# Substitutions in a nanobody directed at human Lyn kinase

Target, from the human tyrosine-protein kinase Lyn: EQGDIVVALYPYDGIHPDDLSFKKGEKMKVLEEHGEWWKAKSLLTKKEGFIPSNYVAKLNTLEHHHHHH

Starting nanobody (VHH): QVQLQESGGGLVQAGGSLRLSCAASGHIDDSYRVGWFRQAPGKEREFVGAIRLRIGSTSYADSVKDRFTISRDNAKNTVYLEMNNLKPEDTAVYYCAADRPSSYPPLGGGIYQYWGQGTQVTVSS

Folding the sequences together gives this model.
């Protein structure tokens, strides 16, 4: 859903003009979740592009664990 | 395994048009993207354009933007590269390639795993 925040588990150096490159630990807002390629916006650089979904983790999953302790 | 086969290359005069096909066999699904690359003699292989199969979004290198179009026929498991207003500098061997995020273990981002054999495109003046 629009608005999810993800954190990069690994760096990604995209080779396509519409890819979003990112560093490990970079936070991004997911704009569209379509299959294994998600469209996202970096909270650091403000750039948008497609990211490999298996390289990130949704932050709300991490917040969920905190909130239940 | 995914196997890719290009076809449609040939000799064409400058200003002309040509359509290349990339036929995929094996289990290619909508998690893949398909890219077109080209390599001229003595030069490095360069990106031409790509399509993400699930959503149909396309992207192109600046040198071919507005002249080349990528499309697909899901029923035939085929991706096309339509090349218009061809120039002598478009002369190259053209390759199609495929990948998906699960082809990118943490160390290998941005590389294509499956490649075709290539088809020659020659543009004469």

The site on Lyn comprised H34, W37, F50 and P52 in strands, N54 and Y55 in a helical segment, and the loop residues Y10 to D13, I15 to D19, G35 and E36. It offered aromatic surfaces flanked by acidic side chains. Numbering runs sequentially along each chain and follows no antibody scheme.

All structures and binding effects reported here were computed; none were measured. Each trial was built on and compared with the incumbent, the best design up to that point.

## Trial 1: R33N

Upon R33N, the complex was predicted to form less readily. The binder's R33, in CDR1, had made a salt bridge with Lyn's D19, hydrogen-bonded to H16, and packed against H16 and W37. The variant could not be placed reliably on the target. Asparagine is short and neutral, so it probably could replace neither the reach nor the charge of arginine. The starting design remained the incumbent.

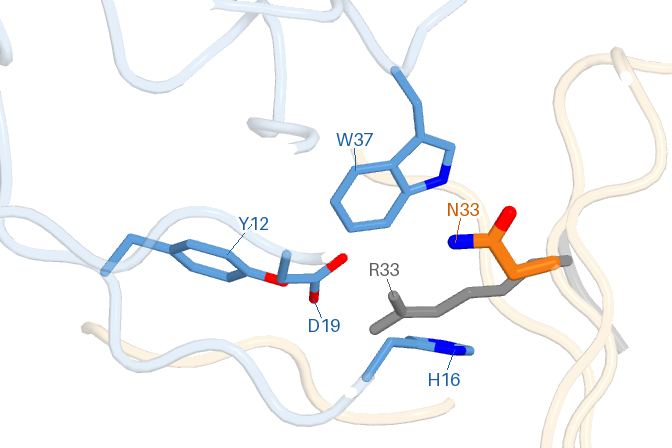
R33N beside Lyn's H16, D19 and W37, with the old side chain gray, the new one orange and target residues blue. In every panel, a dashed line is a polar contact in that particular model; some don't hold up in repeat predictions, and the text doesn't count them.

## Trial 2: P101R and G108E

The binder was altered by P101R and G108E, and its predicted grip loosened greatly. In CDR3, P101 had nestled against Lyn's E36, W37 and P52, with a backbone hydrogen bond to N54, while G108 only grazed Y55. No dependable pose emerged. Two long, charged side chains may have crowded the interface or reshaped the loop, though their effects could not be separated. Neither was kept.

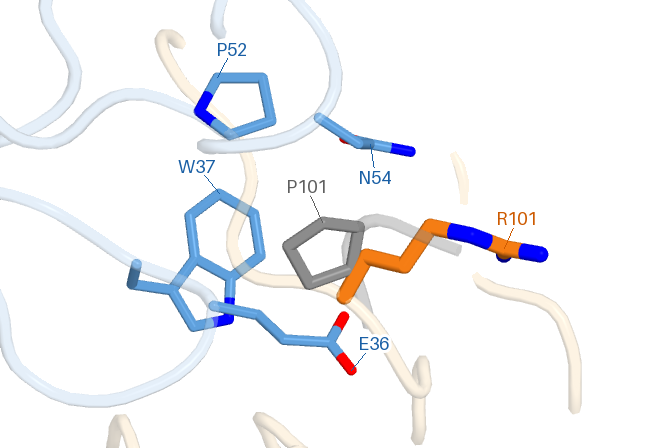
P101R laid onto the earlier design's pose, near Lyn's E36, W37, P52 and N54.

## Trial 3: P101I and Y104S

With P101I and Y104S, the binder was expected to bind far less tightly. Both CDR3 residues had rested on Lyn's W37, and Y104 also on Y55. The new arrangement was uncertain. Isoleucine lacks proline's backbone constraint and serine offers little surface for packing, so either could have contributed. The pair was dropped.

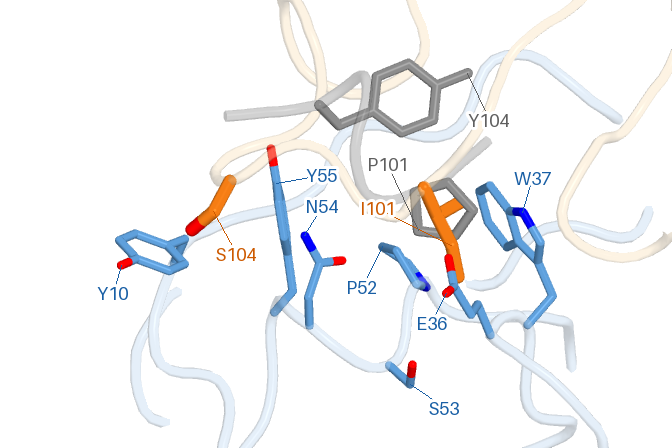
P101I and Y104S with Lyn residues including W37, P52 and Y55.

## Trial 4: P101S and P105M

Taking on P101S and P105M resulted in a large predicted loss of binding. The binder's P101 had supplied packing, and P105 a backbone hydrogen bond to Lyn's Y55. The variant had no convincing bound structure. Proline's ring restricts the backbone, and removing two at once plausibly left CDR3 less able to hold its shape. The incumbent stood.

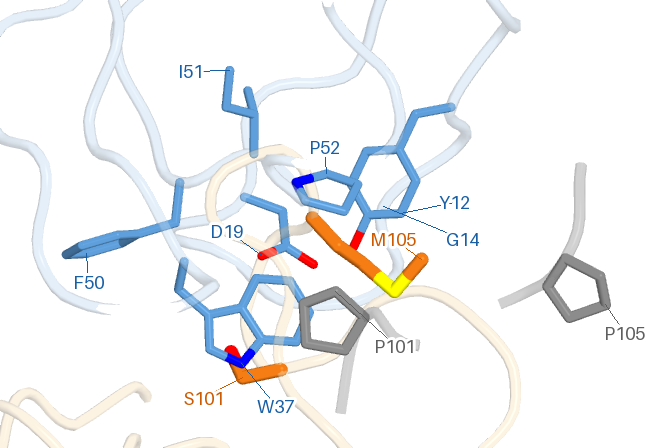
P101S and P105M overlaid on the earlier design's pose, with Lyn's Y12, W37, F50 and P52 among the residues drawn.

## Trial 5: R100Q

Our model estimated that R100Q diminished binding. R100, in CDR3, had made only glancing contact with Lyn's E36 and W37, and the variant's position was unresolved. Such light contact did not explain the loss, although a positive charge near acidic E36 might have helped at a distance. Arginine was retained.

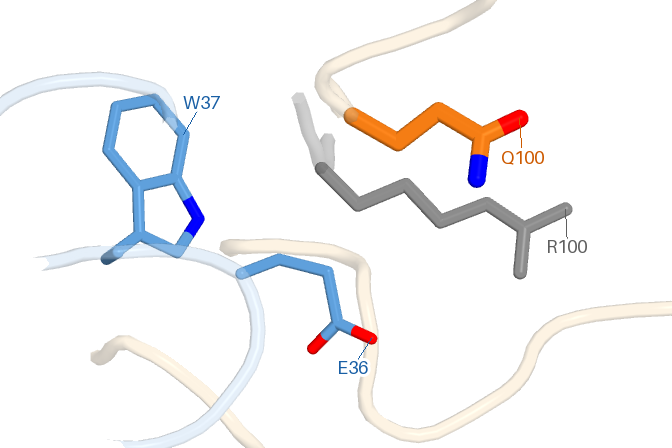
R100Q next to Lyn's E36 and W37.

## Trial 6: S57V and D99N

Upon S57V and D99N, the modelled complex formed less readily. The binder's S57, in CDR2, had brushed Lyn's D18 and F50, and D99, in CDR3, had brushed W37. No trustworthy pose was obtained, and the old contacts gave little explanation. Losing a hydroxyl or a charge may have disturbed the binder's own loops. Both substitutions were set aside.

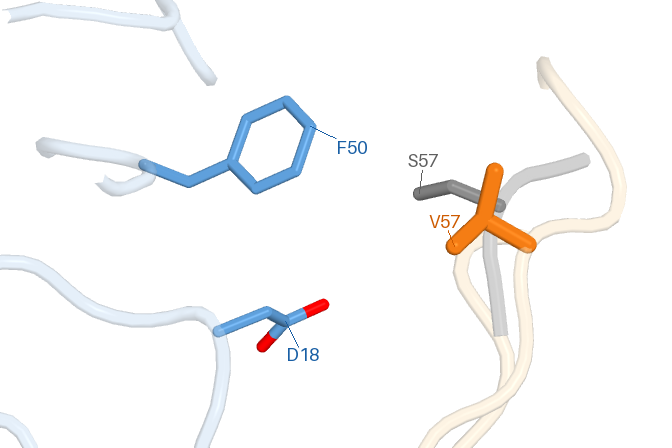
S57V beside Lyn's D18 and F50.

## Trial 7: P101L

The binder was altered by P101L alone, which loosened its predicted grip. Where leucine would sit remained unclear. It is nonpolar like proline, so the result suggested that hydrophobicity was not enough against Lyn's W37 and P52, and that the ring's compact shape or rigidity mattered. The incumbent was unchanged.

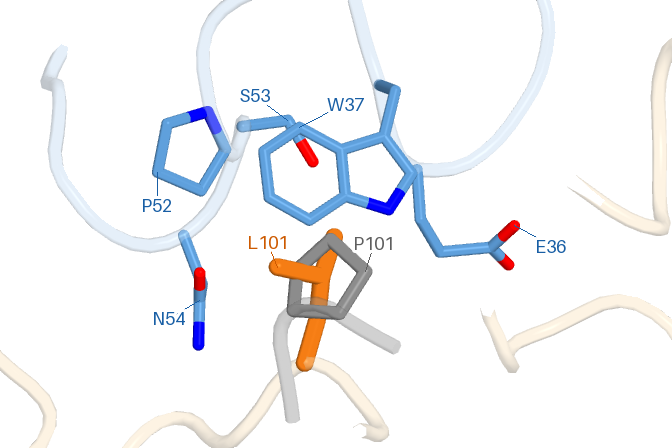
P101L facing Lyn's E36, W37, P52 and N54.

## Trial 8: P101Q

With P101Q, the binder was expected to bind less tightly. Glutamine could in principle hydrogen-bond to Lyn's E36 or N54, but no reliable structure supported this. A flexible polar chain seemed a poor replacement for a ring stacked against the target's W37. Proline stayed.

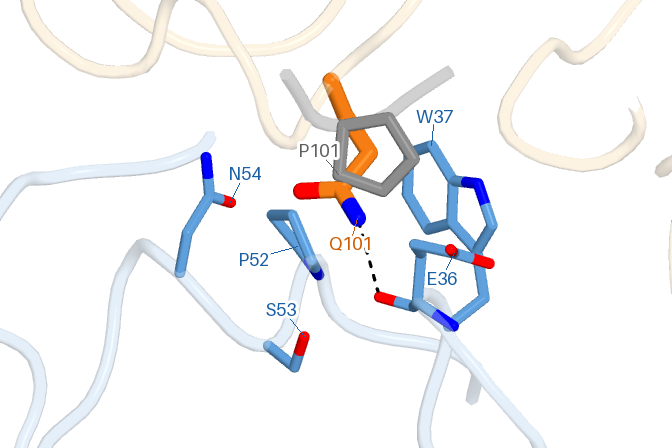
P101Q with Lyn's E36, W37, P52 and N54.

## Trial 9: R100A and P106R

Adopting R100A and P106R gave a predicted loss of binding. In CDR3, R100 had skimmed Lyn's E36 and W37, while P106 had packed on Y10. The variant's placement was doubtful. The pair preserved net charge but moved an arginine along the loop and removed a proline from an aromatic surface, and either change could have been costly. Neither was carried forward.

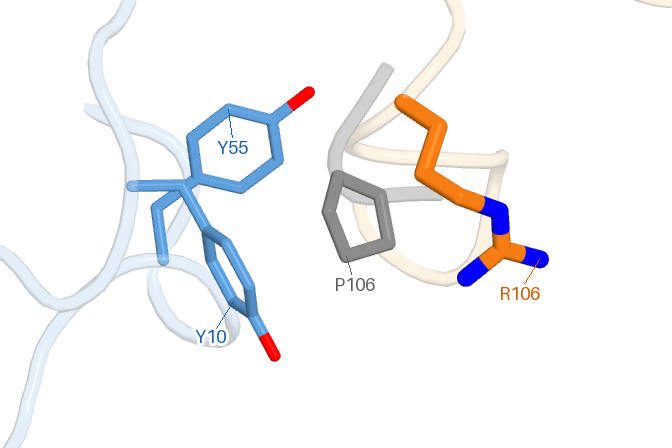
P106R near Lyn's Y10 and Y55.

## Trial 10: P106D and G109R

Our model estimated that P106D and G109R together diminished binding. The binder's G109, also in CDR3, had lain at the fringe of Lyn's Y12, D13 and Y55. Arginine there might have paired with D13, but no credible pose appeared. Aspartate would be a poor packing partner for the target's Y10, and glycine may have been needed for the loop to turn. The incumbent was retained.

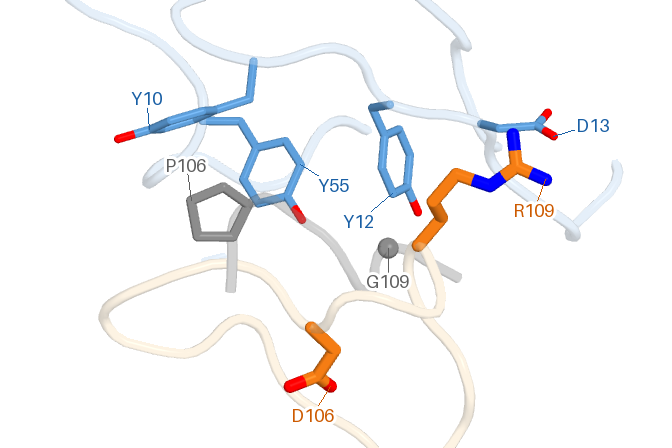
P106D and G109R superposed on the earlier design's pose, beside Lyn's Y10, Y12, D13 and Y55.

## Trial 11: R52T

Upon R52T, the complex was predicted to form much less readily. The binder's R52, in CDR2, had done two jobs, forming salt bridges with Lyn's D18 and D19 and packing on W37 and F50. The variant could not be positioned with confidence. Small, polar threonine probably did neither job well, and the trial did not reveal which mattered more. It was discarded.

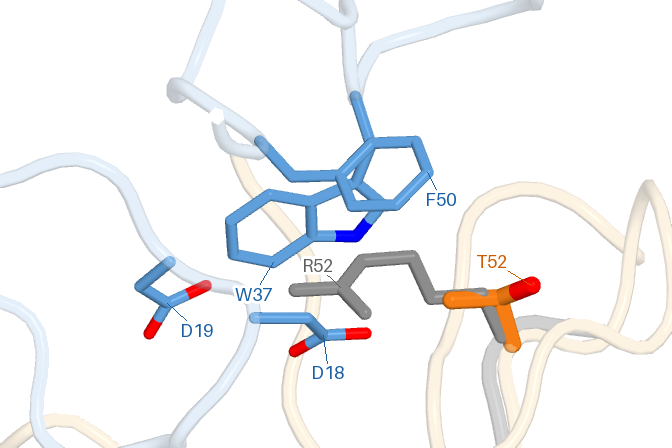
R52T laid onto the earlier design's pose, near Lyn's D18, D19, W37 and F50.

## Trial 12: S57T and R100S

The binder was altered by S57T and R100S, and its modelled grip loosened. The binder's S57 had been only marginally in contact with Lyn's D18 and F50, as had R100 with E36 and W37. The new geometry was indeterminate. The result agreed with R100Q in suggesting a use for that arginine, but threonine's share was unknown. The starting design remained the incumbent.

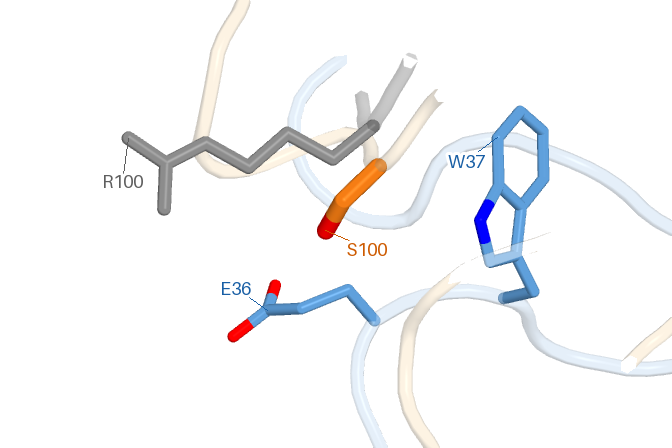
R100S beside Lyn's E36 and W37.

## Trial 13: P105V

With P105V, the binder was expected to bind far less tightly. P105 had hydrogen-bonded to Lyn's Y55 through its backbone, and the variant yielded no well-defined complex. Valine has a backbone carbonyl too, so the likelier cause was a change in CDR3 shape or fit once the ring was gone. The substitution was not kept.

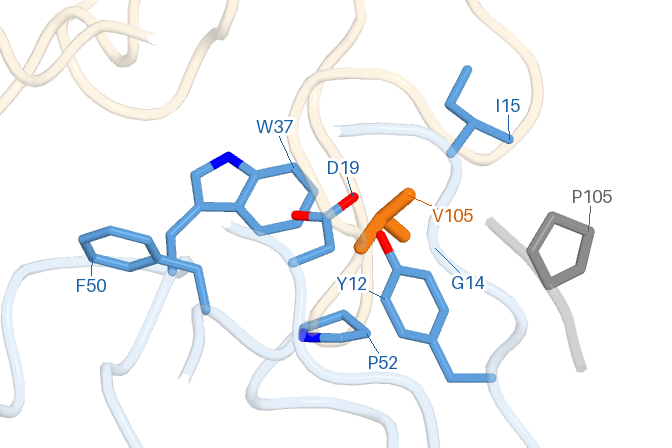
P105V overlaid on the earlier design's pose, with Lyn's Y12, I15, W37 and F50 among the residues drawn.

## Trial 14: R52I and G56S

Taking on R52I and G56S resulted in a predicted improvement in binding. The binder's I52 kept the packing on Lyn's W37 and F50 but gave up the salt bridges to D18 and D19. Position 56, also in CDR2, made no persistent target contact before or after. Elsewhere, the binder's S57 gained packing on Lyn's F50, R100 on E36 and P106 on N54, while P105 lost its backbone hydrogen bond to Y55.

Those salt bridges were therefore dispensable in this variant. Isoleucine may have covered the aromatic pair better than threonine could, but S56 may also have helped by shaping the loop, and neither was tested alone. Both entered the new incumbent.

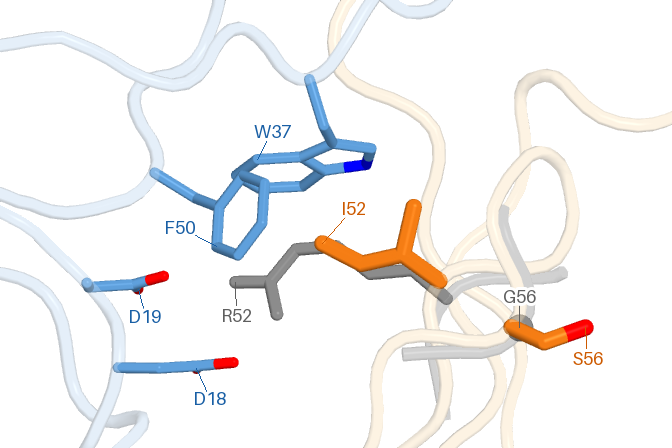
R52I and G56S with Lyn's D18, D19, W37 and F50.

## Trial 15: Y112F

Our model estimated that Y112F greatly diminished binding. The binder's Y112, in CDR3, had both packed against and hydrogen-bonded to Lyn's H16. No secure pose was found for the variant. Phenylalanine differs only in lacking the hydroxyl, which pointed to that hydrogen bond as an important anchor. The incumbent kept its tyrosine.

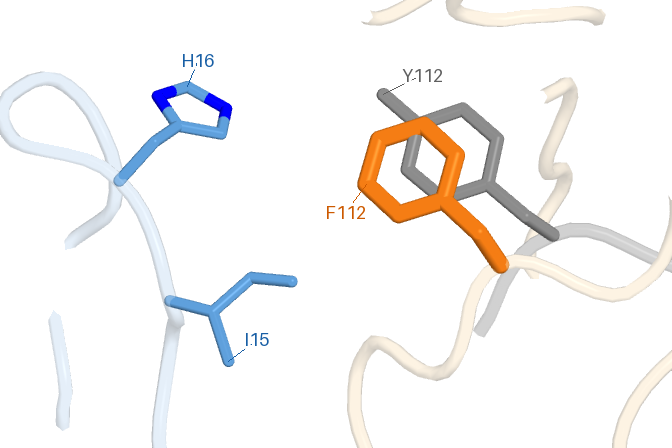
Y112F next to Lyn's I15 and H16.

## Trial 16: Y104R

Upon Y104R, the complex was predicted to form more readily. In the incumbent, the binder's Y104 had only a slight hold on Lyn's N54 and Y55. R104 hydrogen-bonded to Y55, while P106 lost its packing on N54. A long hydrogen-bond donor apparently used this position better than a loosely seated ring, and its charge may have suited the acidic target. Y104R joined R52I and G56S in the incumbent.

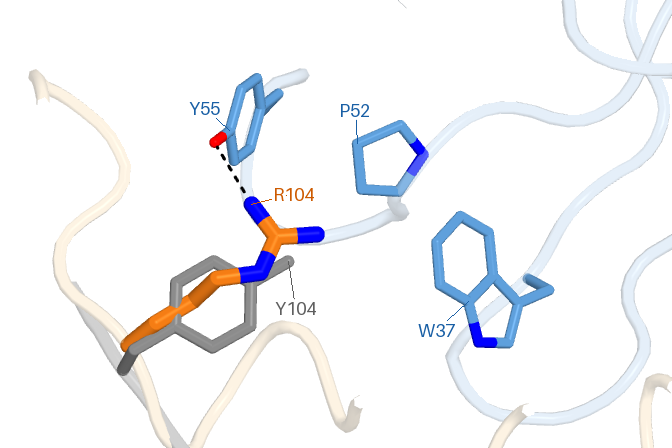
Y104R near Lyn's W37, P52 and Y55.

## Trial 17: P101I

The binder was altered by P101I, and its predicted grip loosened greatly. I101 kept the packing on Lyn's W37 and P52 and the backbone hydrogen bond to N54, but traded contact with E36 for Y55. The binder's S102 gained packing on E36, whereas R100 lost it. The hydrogen bonds from the binder's S59 to Lyn's D18 and from R104 to Y55 also disappeared. Isoleucine thus seemed to fit locally while unsettling the wider interface, and it was not kept.

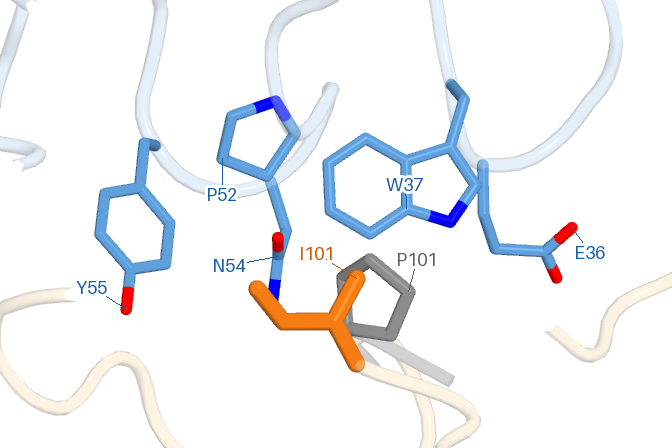
P101I among Lyn's E36, W37, P52, N54 and Y55.

## The final design

The best design carried R52I, G56S and Y104R. It was predicted to bind far better than the start, although its modelled interface was only moderately confident.

Final nanobody: QVQLQESGGGLVQAGGSLRLSCAASGHIDDSYRVGWFRQAPGKEREFVGAIILRISSTSYADSVKDRFTISRDNAKNTVYLEMNNLKPEDTAVYYCAADRPSSRPPLGGGIYQYWGQGTQVTVSS

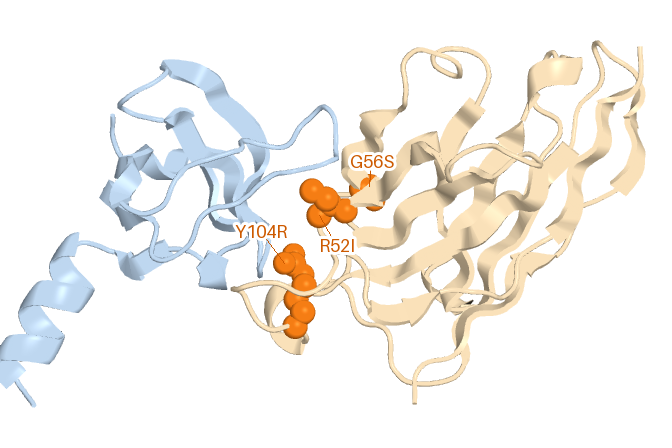
The whole final complex, with Lyn pale blue, the binder pale orange and side chains that differ from the start as orange spheres.

## What this target wants from a binder

The predictions favored a binder that packed around Lyn's W37 and held H16 with hydrogen bonds. On the binder, that meant compact, rigid proline at 101, arginine at 33 to reach H16 and D19, and tyrosine at 112 with its hydroxyl intact. Proline was also preferred at 105, probably for loop shape, and arginine at 100, near the target's E36.

The favored changes were nonpolar isoleucine at binder position 52, against Lyn's W37 and F50, in combination with S56, and a long donor, arginine, at 104 for the target's Y55. The binder's P106 lay against Lyn's Y10 and Y55 but was replaced only in paired substitutions, so its case was less certain.

The predictions argued against replacing P101 or P105, neutralizing R33 or R100, removing the Y112 hydroxyl, and placing threonine at 52. They also cautioned against assuming that a lightly contacting residue was free to change, or that every salt bridge had to be kept.